How does a small antibody domain hold a surface that is greasy in one place and strongly acidic in another? Oily side chains can cover the first but do nothing for the charge of the second, while charged ones pay a price wherever they are buried without a partner. The surface here belongs to a phage protein NinX family protein from Paraburkholderia, possibly one domain of it, and the binder is a nanobody. Structures and outcomes alike are computed, not measured: each verdict on binding reflects how favorably a structure prediction model rates the interface.

Target sequence: MYVDELKGAWLDYWVGRAEGDSNLKMPLESAPDRKYSSDAALAKPIIDRQRIYIGSICDAELGNQSIACIGETDGRHLPLSADCFCLGDTDLEAAMRCYVYRTYGPDVA

Starting nanobody, the first template: QVQLQESGGGLVQAGGSLRLSCAASGRTSILLVMGWFRQAPGKEREFVAAILWVNGDTYDADSVKGRFAISRDNAKNTVYLQMNSLKPEDTAVYYCAASYSWSRNWGVEDVRYWGQGTQVTVSS

In silico complex, binder last:
Amino acid sequence: MYVDELKGAWLDYWVGRAEGDSNLKMPLESAPDRKYSSDAALAKPIIDRQRIYIGSICDAELGNQSIACIGETDGRHLPLSADCFCLGDTDLEAAMRCYVYRTYGPDVA
Amino acid sequence: QVQLQESGGGLVQAGGSLRLSCAASGRTSILLVMGWFRQAPGKEREFVAAILWVNGDTYDADSVKGRFAISRDNAKNTVYLQMNSLKPEDTAVYYCAASYSWSRNWGVEDVRYWGQGTQVTVSS
Repeated sequence: MYVDELKGAWLDYWVGRAEGDSNLKMPLESAPDRKYSSDAALAKPIIDRQRIYIGSICDAELGNQSIACIGETDGRHLPLSADCFCLGDTDLEAAMRCYVYRTYGPDVA
Repeated sequence: QVQLQESGGGLVQAGGSLRLSCAASGRTSILLVMGWFRQAPGKEREFVAAILWVNGDTYDADSVKGRFAISRDNAKNTVYLQMNSLKPEDTAVYYCAASYSWSRNWGVEDVRYWGQGTQVTVSS
């Protein structure tokens, strides 16, 4: 499953794995308890810790898209030339995809 | 779906130049990365160069640094690889590549779409 296709319960599951959540189950029958990709209170500590920058772009076909990136910084520059980038329909989706990408690479089993 | 069409390959003398083109078409969303890989006979496919859509930053393999330059034309959804000071070691099939995600270790496993390849042959 490519990270750029992860959304909803599957995205929340893989974020939960990266966070080391207890009793985590694949979302085949039930959604994960922690909805990282839609709950800002859960996502913000990750965004802050990982130093995820979130911006926006407008695509003629897709409309407004969020872009998230992680990168090296000297504390004075935006990390747009950074280690990884992901898109999402929302800020949290883009940010959590970027975290999963950084942690597991482009394709999660 | 996205299709990638390479052109510009051919036979050239050592020290010569070629320019490869890759046009992206189909139902395009924003492709965050476009680039080039190459594969010589009996070798693994290797990274050559990439360009980011977001800011135009470019990345080159050490083996081609200073000789090859990647560039883009966003209006045409086309990337170019200018290949100068060509050596026999540059002989390979060159593949256009694209993805919706980028990382600093962007490689074969990150690529979502591949072109069919164009042959570049550099003779002594």

Residues are numbered sequentially along each chain. On the target, strands offer the oily Ile57, Leu62, Ile67 and Leu87, with Phe85 in a loop beside them. Acidic groups lie close by: Asp59 and Glu61 near the strands, Asp83 in a loop, and Asp4 and Glu5 in a helix. The nanobody meets this surface with its three binding loops, CDR1, CDR2 and CDR3. Each variant below is compared with the template, the best design so far.

Q: Ile30 sits in CDR1. What does I30H do, trading an oily side chain for a polar ring?

A: The variant ranks lower, and the template stays. Ile30 rests against the target's Ile57 and Asp59, whereas the model cannot place His30 reliably. A likely reason is that a polar ring is a poorer match for oily Ile57.

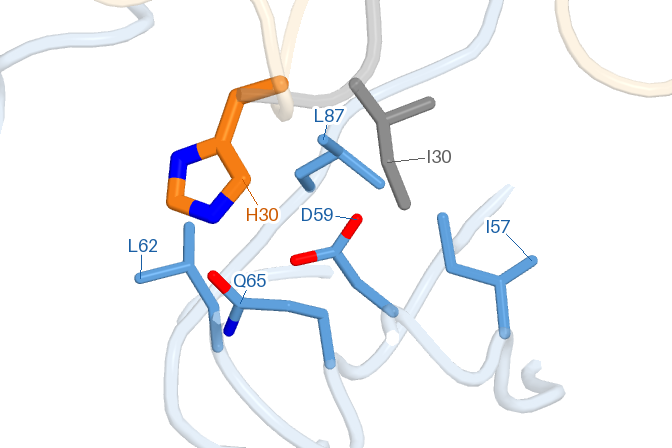
Close-up of I30H near the target's Ile57, Asp59, Leu62, Gln65 and Leu87, with the old side chain gray, the new one orange and the target's residues blue. Dashes in these pictures mark polar contacts in a single prediction; the discussion ignores those that don't recur across predictions.

Q: What if two CDR3 residues change together, S103E + V111T?

A: This pair is predicted to be harmful, so the template is kept. Ser103 nestles against the target's Cys84 and Tyr101, and Val111 only grazes Tyr2; neither replacement settles into a dependable position. Glutamate is bulkier than serine and brings negative charge close to the target's Asp83, which may hurt, but the two changes are not separated.

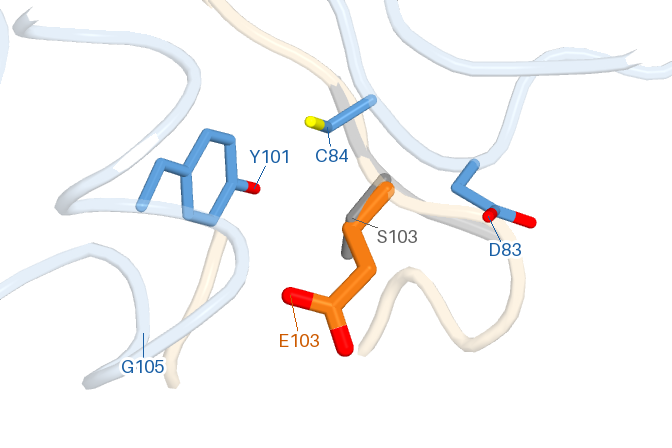
Close-up of S103E near the target's Asp83, Cys84, Tyr101 and Gly105.

Q: In CDR1, L32I keeps the side chain oily and the same size, moving only its branch point. Does that matter?

A: Hardly: the variant ranks level with the template, which stays in place. Leu32 covers the target's Phe85 and Leu87. The pose of Ile32 is uncertain, but its similar size and oiliness probably explain the harmless result.

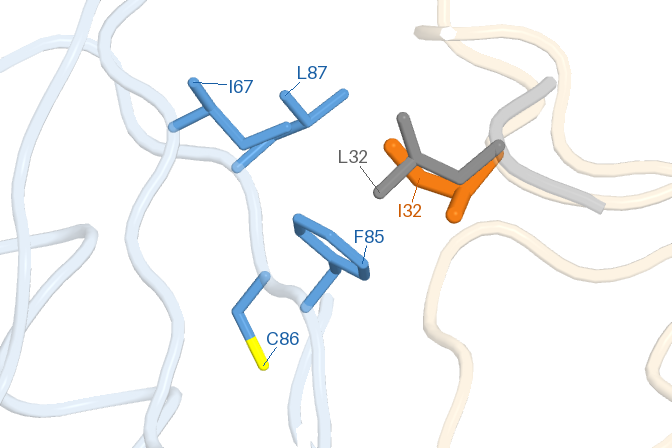
Close-up of L32I near the target's Ile67, Phe85, Cys86 and Leu87.

Q: And a larger oily group at the same place, together with the loss of a nearby positive charge: R27N + L32F?

A: It ranks lower and is not carried forward. In this template Arg27 has no lasting contact with the target, while Leu32 lies on Phe85 and Leu87. Neither new side chain is placed with confidence. The phenylalanine may be too big for the space leucine fills, though the pairing leaves that open.

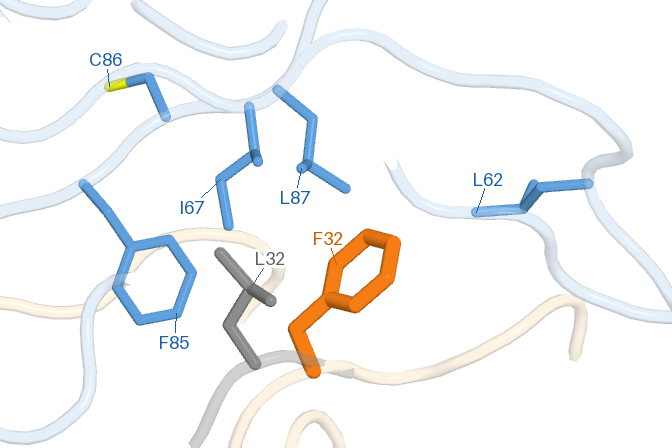
Close-up of L32F near the target's Leu62, Ile67, Phe85, Cys86 and Leu87.

Q: D57L + S101R removes a negative charge from CDR2 and adds a positive one to CDR3. How does the pair fare?

A: No real change: it ranks about the same, and the template stays. Yet the contacts look richer. Asp57 had merely grazed the target's Ser81, and Leu57 lies on Leu80. Ser101 touched only Tyr101, while Arg101 also reaches Pro106 and forms a salt bridge with Asp4. Elsewhere, Arg27 pairs with Glu61 and covers Leu62. Why all this earns no predicted gain, the contacts don't say.

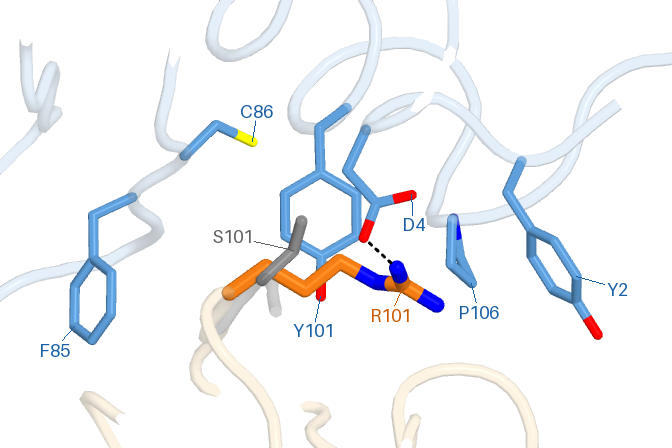
Close-up of S101R near the target's Tyr2, Asp4, Phe85, Cys86, Tyr101 and Pro106.

Q: What about S101F + W102M, which moves the aromatic ring one place along CDR3?

A: The variant is predicted to be harmful, and the template holds. Ser101 sits against the target's Tyr101. Trp102 covers Phe85 and also joins it backbone to backbone. Both new side chains are left without a trustworthy position. Flexible methionine may cover Phe85 less well than tryptophan's broad ring, but either change could be to blame.

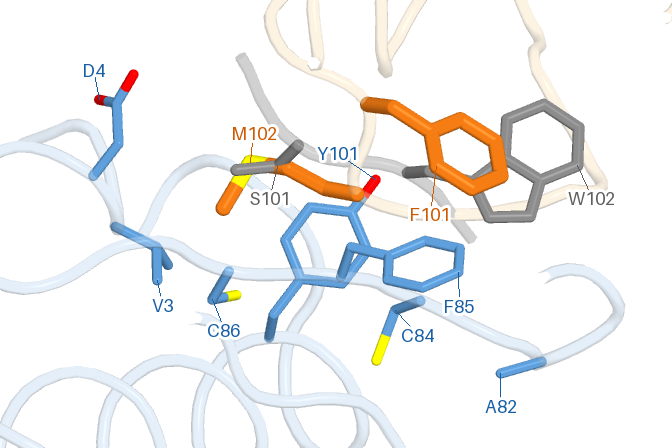
Close-up of S101F and W102M near the target's Val3, Asp4, Ala82, Cys84, Phe85, Cys86 and Tyr101.

Q: Now CDR1 again: S29F puts a large aromatic ring where a small polar side chain was. What follows?

A: It ranks far higher and becomes the new template. Ser29 had only skimmed the target's Asp59, Glu61 and Leu62; Phe29 lies against Gln65, Leu87 and Gly88. Neighboring Arg27 now forms salt bridges with Asp59 and Glu61 and covers Leu62. The ring probably helps by burying oily surface that serine left open.

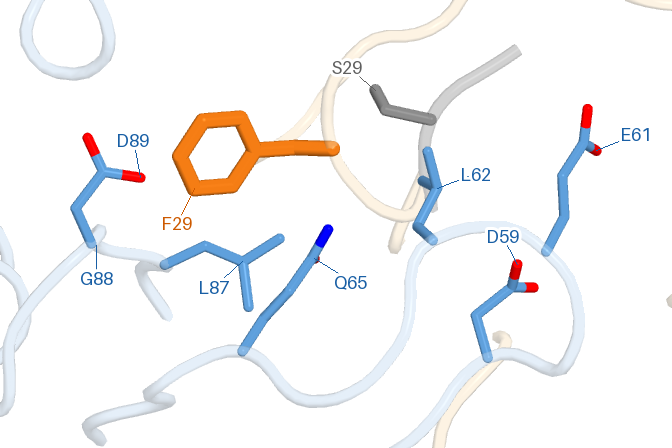
Close-up of S29F near the target's Asp59, Glu61, Leu62, Gln65, Leu87, Gly88 and Asp89.

Q: With Phe29 in place, can position 32 take the largest side chain of all, L32W?

A: Far from it: the variant ranks much lower, and the template stays. Leu32 now touches the target's Ile67 as well as Phe85 and Leu87, but Trp32 finds no reliable pose. Sheer bulk is the likely problem, in keeping with the harmless L32I.

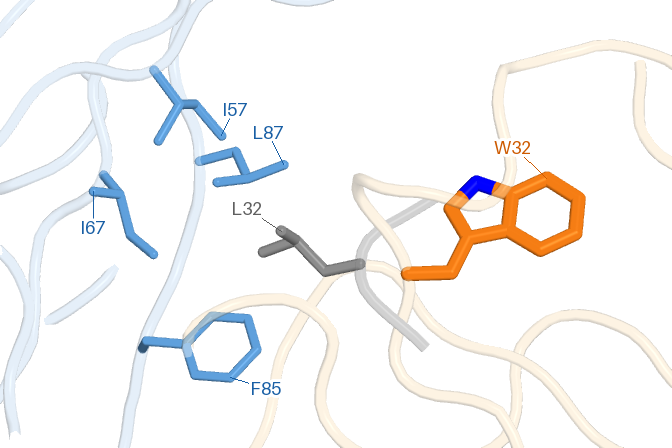
Close-up of L32W near the target's Ile57, Ile67, Phe85 and Leu87.

Q: E109V + R112K, both in CDR3, swaps an acid for an oily group and one positive side chain for another. Is charge enough?

A: Not here. The pair ranks far lower and is dropped. Lys112 keeps the salt bridges to the target's Asp4 and Glu5 but loses arginine's contact with Tyr2, while position 109 makes only passing contact before and after. Over in CDR1, Arg27 loses Asp59 and Leu62, and Phe29 loses Gly88. The contacts don't show which change causes the drop.

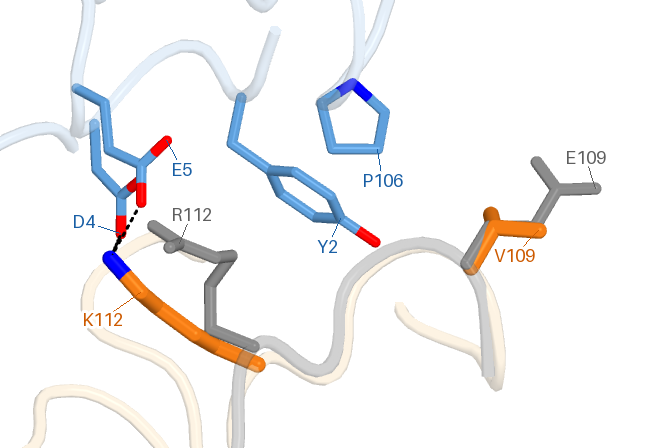
Close-up of E109V and R112K near the target's Tyr2, Asp4, Glu5 and Pro106.

Q: In CDR2, W53M replaces a broad aromatic ring with a slim, flexible chain. What happens?

A: The variant is predicted to be very harmful, and the template is retained. Trp53 lies over the target's Ile57 and Cys58; Met53 has no lasting contact. Val54 picks up Ile57, but Leu32 loses Ile67 and Ser103 loses a hydrogen bond to Tyr101. The lost aromatic surface is a plausible cause.

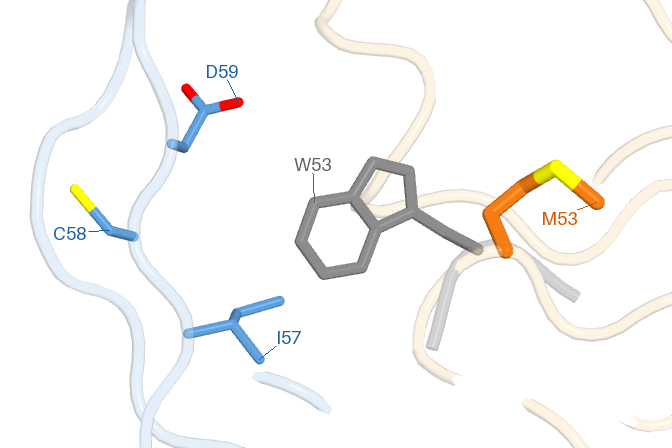
Close-up of W53M near the target's Ile57, Cys58 and Asp59.

Q: What does R27D do, turning a positive charge in CDR1 into a negative one?

A: It ranks far lower, leaving the template unchanged. Arg27 bridges to the target's Asp59 and Glu61 and covers Leu62, and Asp27 keeps none of this. Phe29 and Ile30 also lose contacts with Gln65, although Ile30 gains Leu62. An acid facing two acids should repel them, which fits the result.

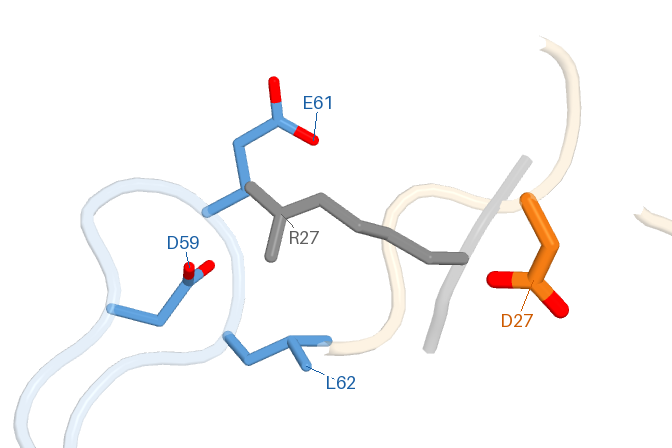
Close-up of R27D near the target's Asp59, Glu61 and Leu62.

Q: Position 101 in CDR3 returns, this time alone: S101Q, a longer side chain that stays polar and uncharged. Better or worse?

A: Better: it ranks higher and becomes the template. Ser101 touched only the target's Tyr101, while Gln101 reaches Cys86 as well. The extra length probably accounts for the added contact.

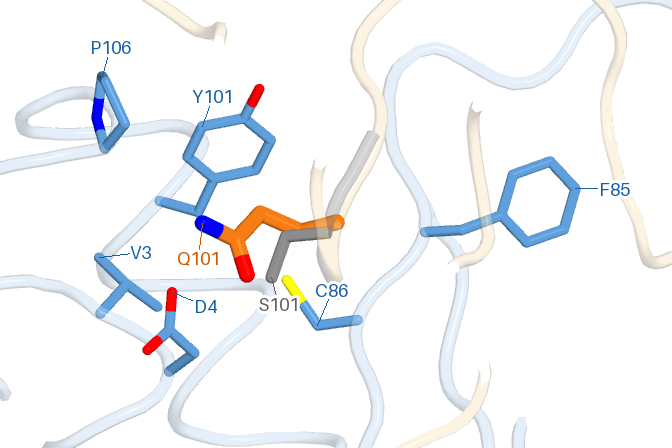
Close-up of S101Q near the target's Val3, Asp4, Phe85, Cys86, Tyr101 and Pro106.

Q: Acidic groups lie near Ile30, so might a positive charge suit it? The change is I30R.

A: The prediction is strongly against it, and the template stays. Ile30 lies on the target's Ile57, Asp59 and Gln65, and its backbone hydrogen-bonds to Gln65. Arg30 touches only Leu62, a residue Arg27 then gives up along with its bridge to Asp59. As with I30H, losing an oily side chain beside Ile57 is the likely cost.

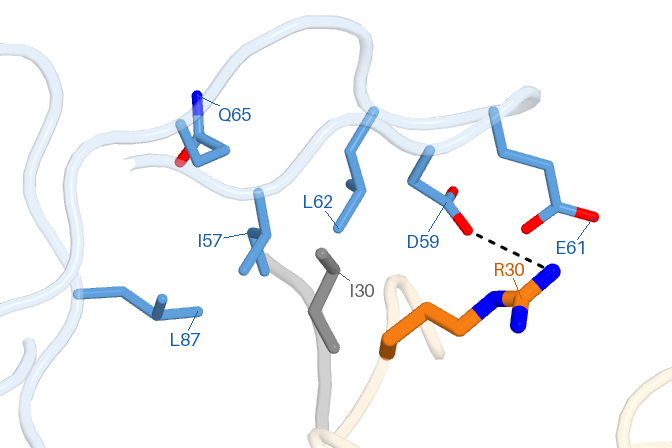
Close-up of I30R near the target's Ile57, Asp59, Leu62, Gln65 and Leu87.

Q: F29Y + W102I adds a hydroxyl to one ring and removes another ring entirely. How does it rank?

A: Far lower, so nothing is carried forward. Phe29 lies against the target's Gln65, Leu87, Gly88 and Asp89; Trp102 covers Ala82 and Phe85 and pairs with Phe85 through the backbone. Neither replacement is confidently placed. Losing tryptophan's wide surface may matter, as may the added hydroxyl, but the pair can't tell them apart.

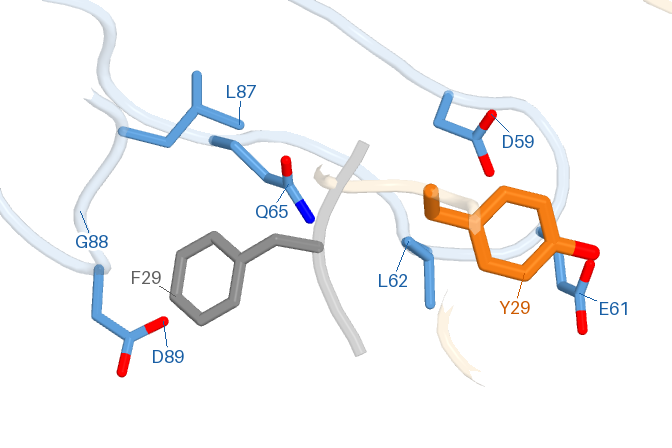
Close-up of F29Y, laid onto the earlier design's pose, near the target's Asp59, Glu61, Leu62, Gln65, Leu87, Gly88 and Asp89.

Q: W53Y + V54I keeps a ring at one CDR2 position and enlarges the oily group at the next. What does the model make of it?

A: The pair is predicted to be helpful and becomes the template. Tyr53 keeps the contact with the target's Ile57 and adds hydrogen bonds to Asp59 and to the backbone of Cys58. Ile54 covers Ile67 and Phe85, where Val54 barely met Ile67. In CDR3, Arg104 gains a hydrogen bond to the backbone of Ala82. A ring with a polar tip suits this mixed spot, it seems, though the credit is shared.

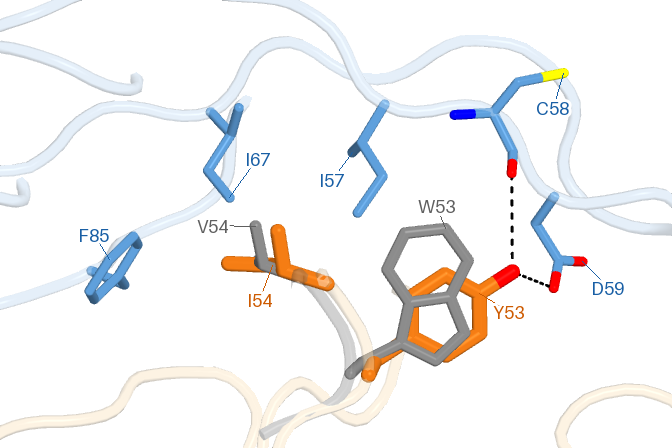
Close-up of W53Y and V54I near the target's Ile57, Cys58, Asp59, Ile67 and Phe85.

Q: How much does the side chain at 101 contribute? Q101G takes it away.

A: Enough to notice: the variant ranks lower, and the template keeps Gln101. That residue lies on the target's Cys86 and Tyr101, while Gly101 only brushes Phe85 and Tyr101. Ser103 also loses its hydrogen bond to Tyr101. With no side chain, glycine has little to offer as contact surface.

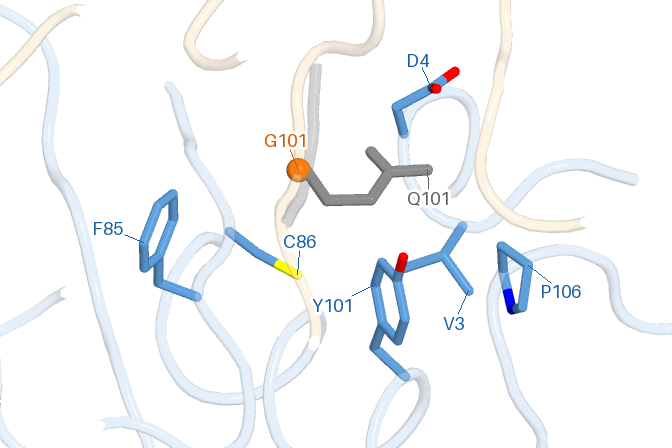
Close-up of Q101G near the target's Val3, Asp4, Phe85, Cys86, Tyr101 and Pro106.

Q: R112S leaves a short, neutral side chain near the acidic helix. Can CDR3 afford it?

A: Apparently not, as it ranks far lower and the template stays. Arg112 bridges to the target's Asp4 and Glu5 and lies on Tyr2 and Asp4; Ser112 has no dependable pose. Serine carries no charge to answer the two acids, the probable reason for the fall.

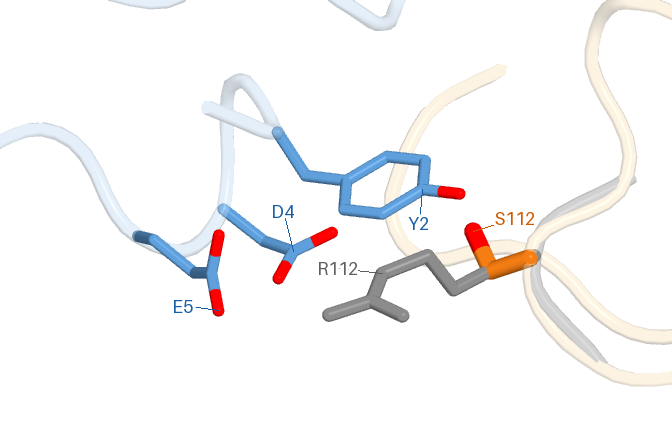
Close-up of R112S, laid onto the earlier design's pose, near the target's Tyr2, Asp4 and Glu5.

Q: Then what of R112K by itself, with the positive charge kept?

A: It still ranks lower, and Arg112 remains. Lys112 holds both salt bridges and its contact with the target's Asp4 but gives up Tyr2. Gln101 gains contact with Asp4, including a hydrogen bond to its backbone, without making up the difference. Arginine's larger charged group may simply cover more.

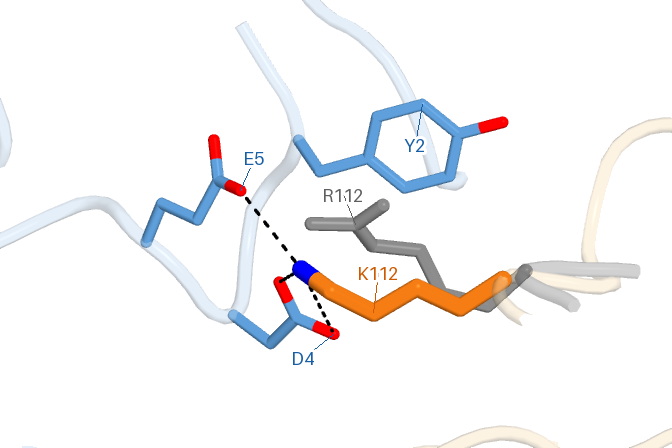
Close-up of R112K near the target's Tyr2, Asp4 and Glu5.

Q: D110I + R112H makes one CDR3 position oily and gives the other a ring. What is the outcome?

A: The pair is predicted to be very harmful, and the template stands. Asp110 only skims the target's Tyr101 and Pro106, whereas Arg112 holds Asp4 and Glu5. Neither new side chain is placed reliably. Histidine is shorter than arginine and mostly uncharged at neutral pH, which may explain much of the loss, though D110I could add to it.

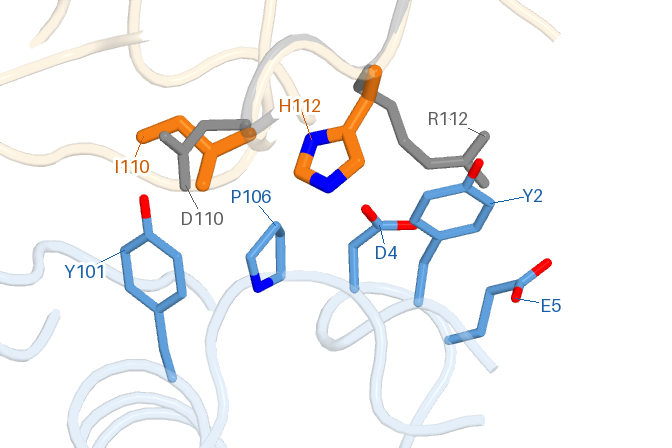
Close-up of D110I and R112H, laid onto the earlier design's pose, near the target's Tyr2, Asp4, Glu5, Tyr101 and Pro106.

The best design overall is therefore the last template, which carries S29F, S101Q, W53Y and V54I. It ranks far higher than the starting nanobody, and its interface is predicted with confidence.

Final nanobody: QVQLQESGGGLVQAGGSLRLSCAASGRTFILLVMGWFRQAPGKEREFVAAILYINGDTYDADSVKGRFAISRDNAKNTVYLQMNSLKPEDTAVYYCAASYQWSRNWGVEDVRYWGQGTQVTVSS

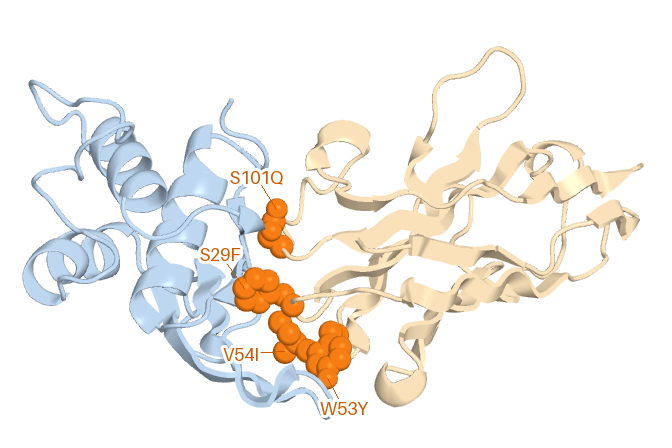
The whole final complex, with the target pale blue, the binder pale orange and the side chains that differ from the start shown as orange spheres.

What, then, does this target want from a binder? The predictions favor an oily CDR1 flanked by positive charge. Position 29 gains most from phenylalanine, position 30 does best with isoleucine rather than a polar or charged group, and position 32 wants a mid-sized oily side chain, with tryptophan to be avoided. Arg27 answers the target's Asp59 and Glu61 once Phe29 is present, and an acid there is a poor choice. In CDR2, an aromatic residue at 53 is favored over methionine; tyrosine there, with isoleucine at 54, does better still, as a pair. In CDR3, arginine at 112 faces Asp4 and Glu5, and even lysine falls short. Gln101 is preferred to serine or glycine. Trp102 looks worth keeping, and so does a small Ser103, but those positions changed only alongside others, so that advice is tentative.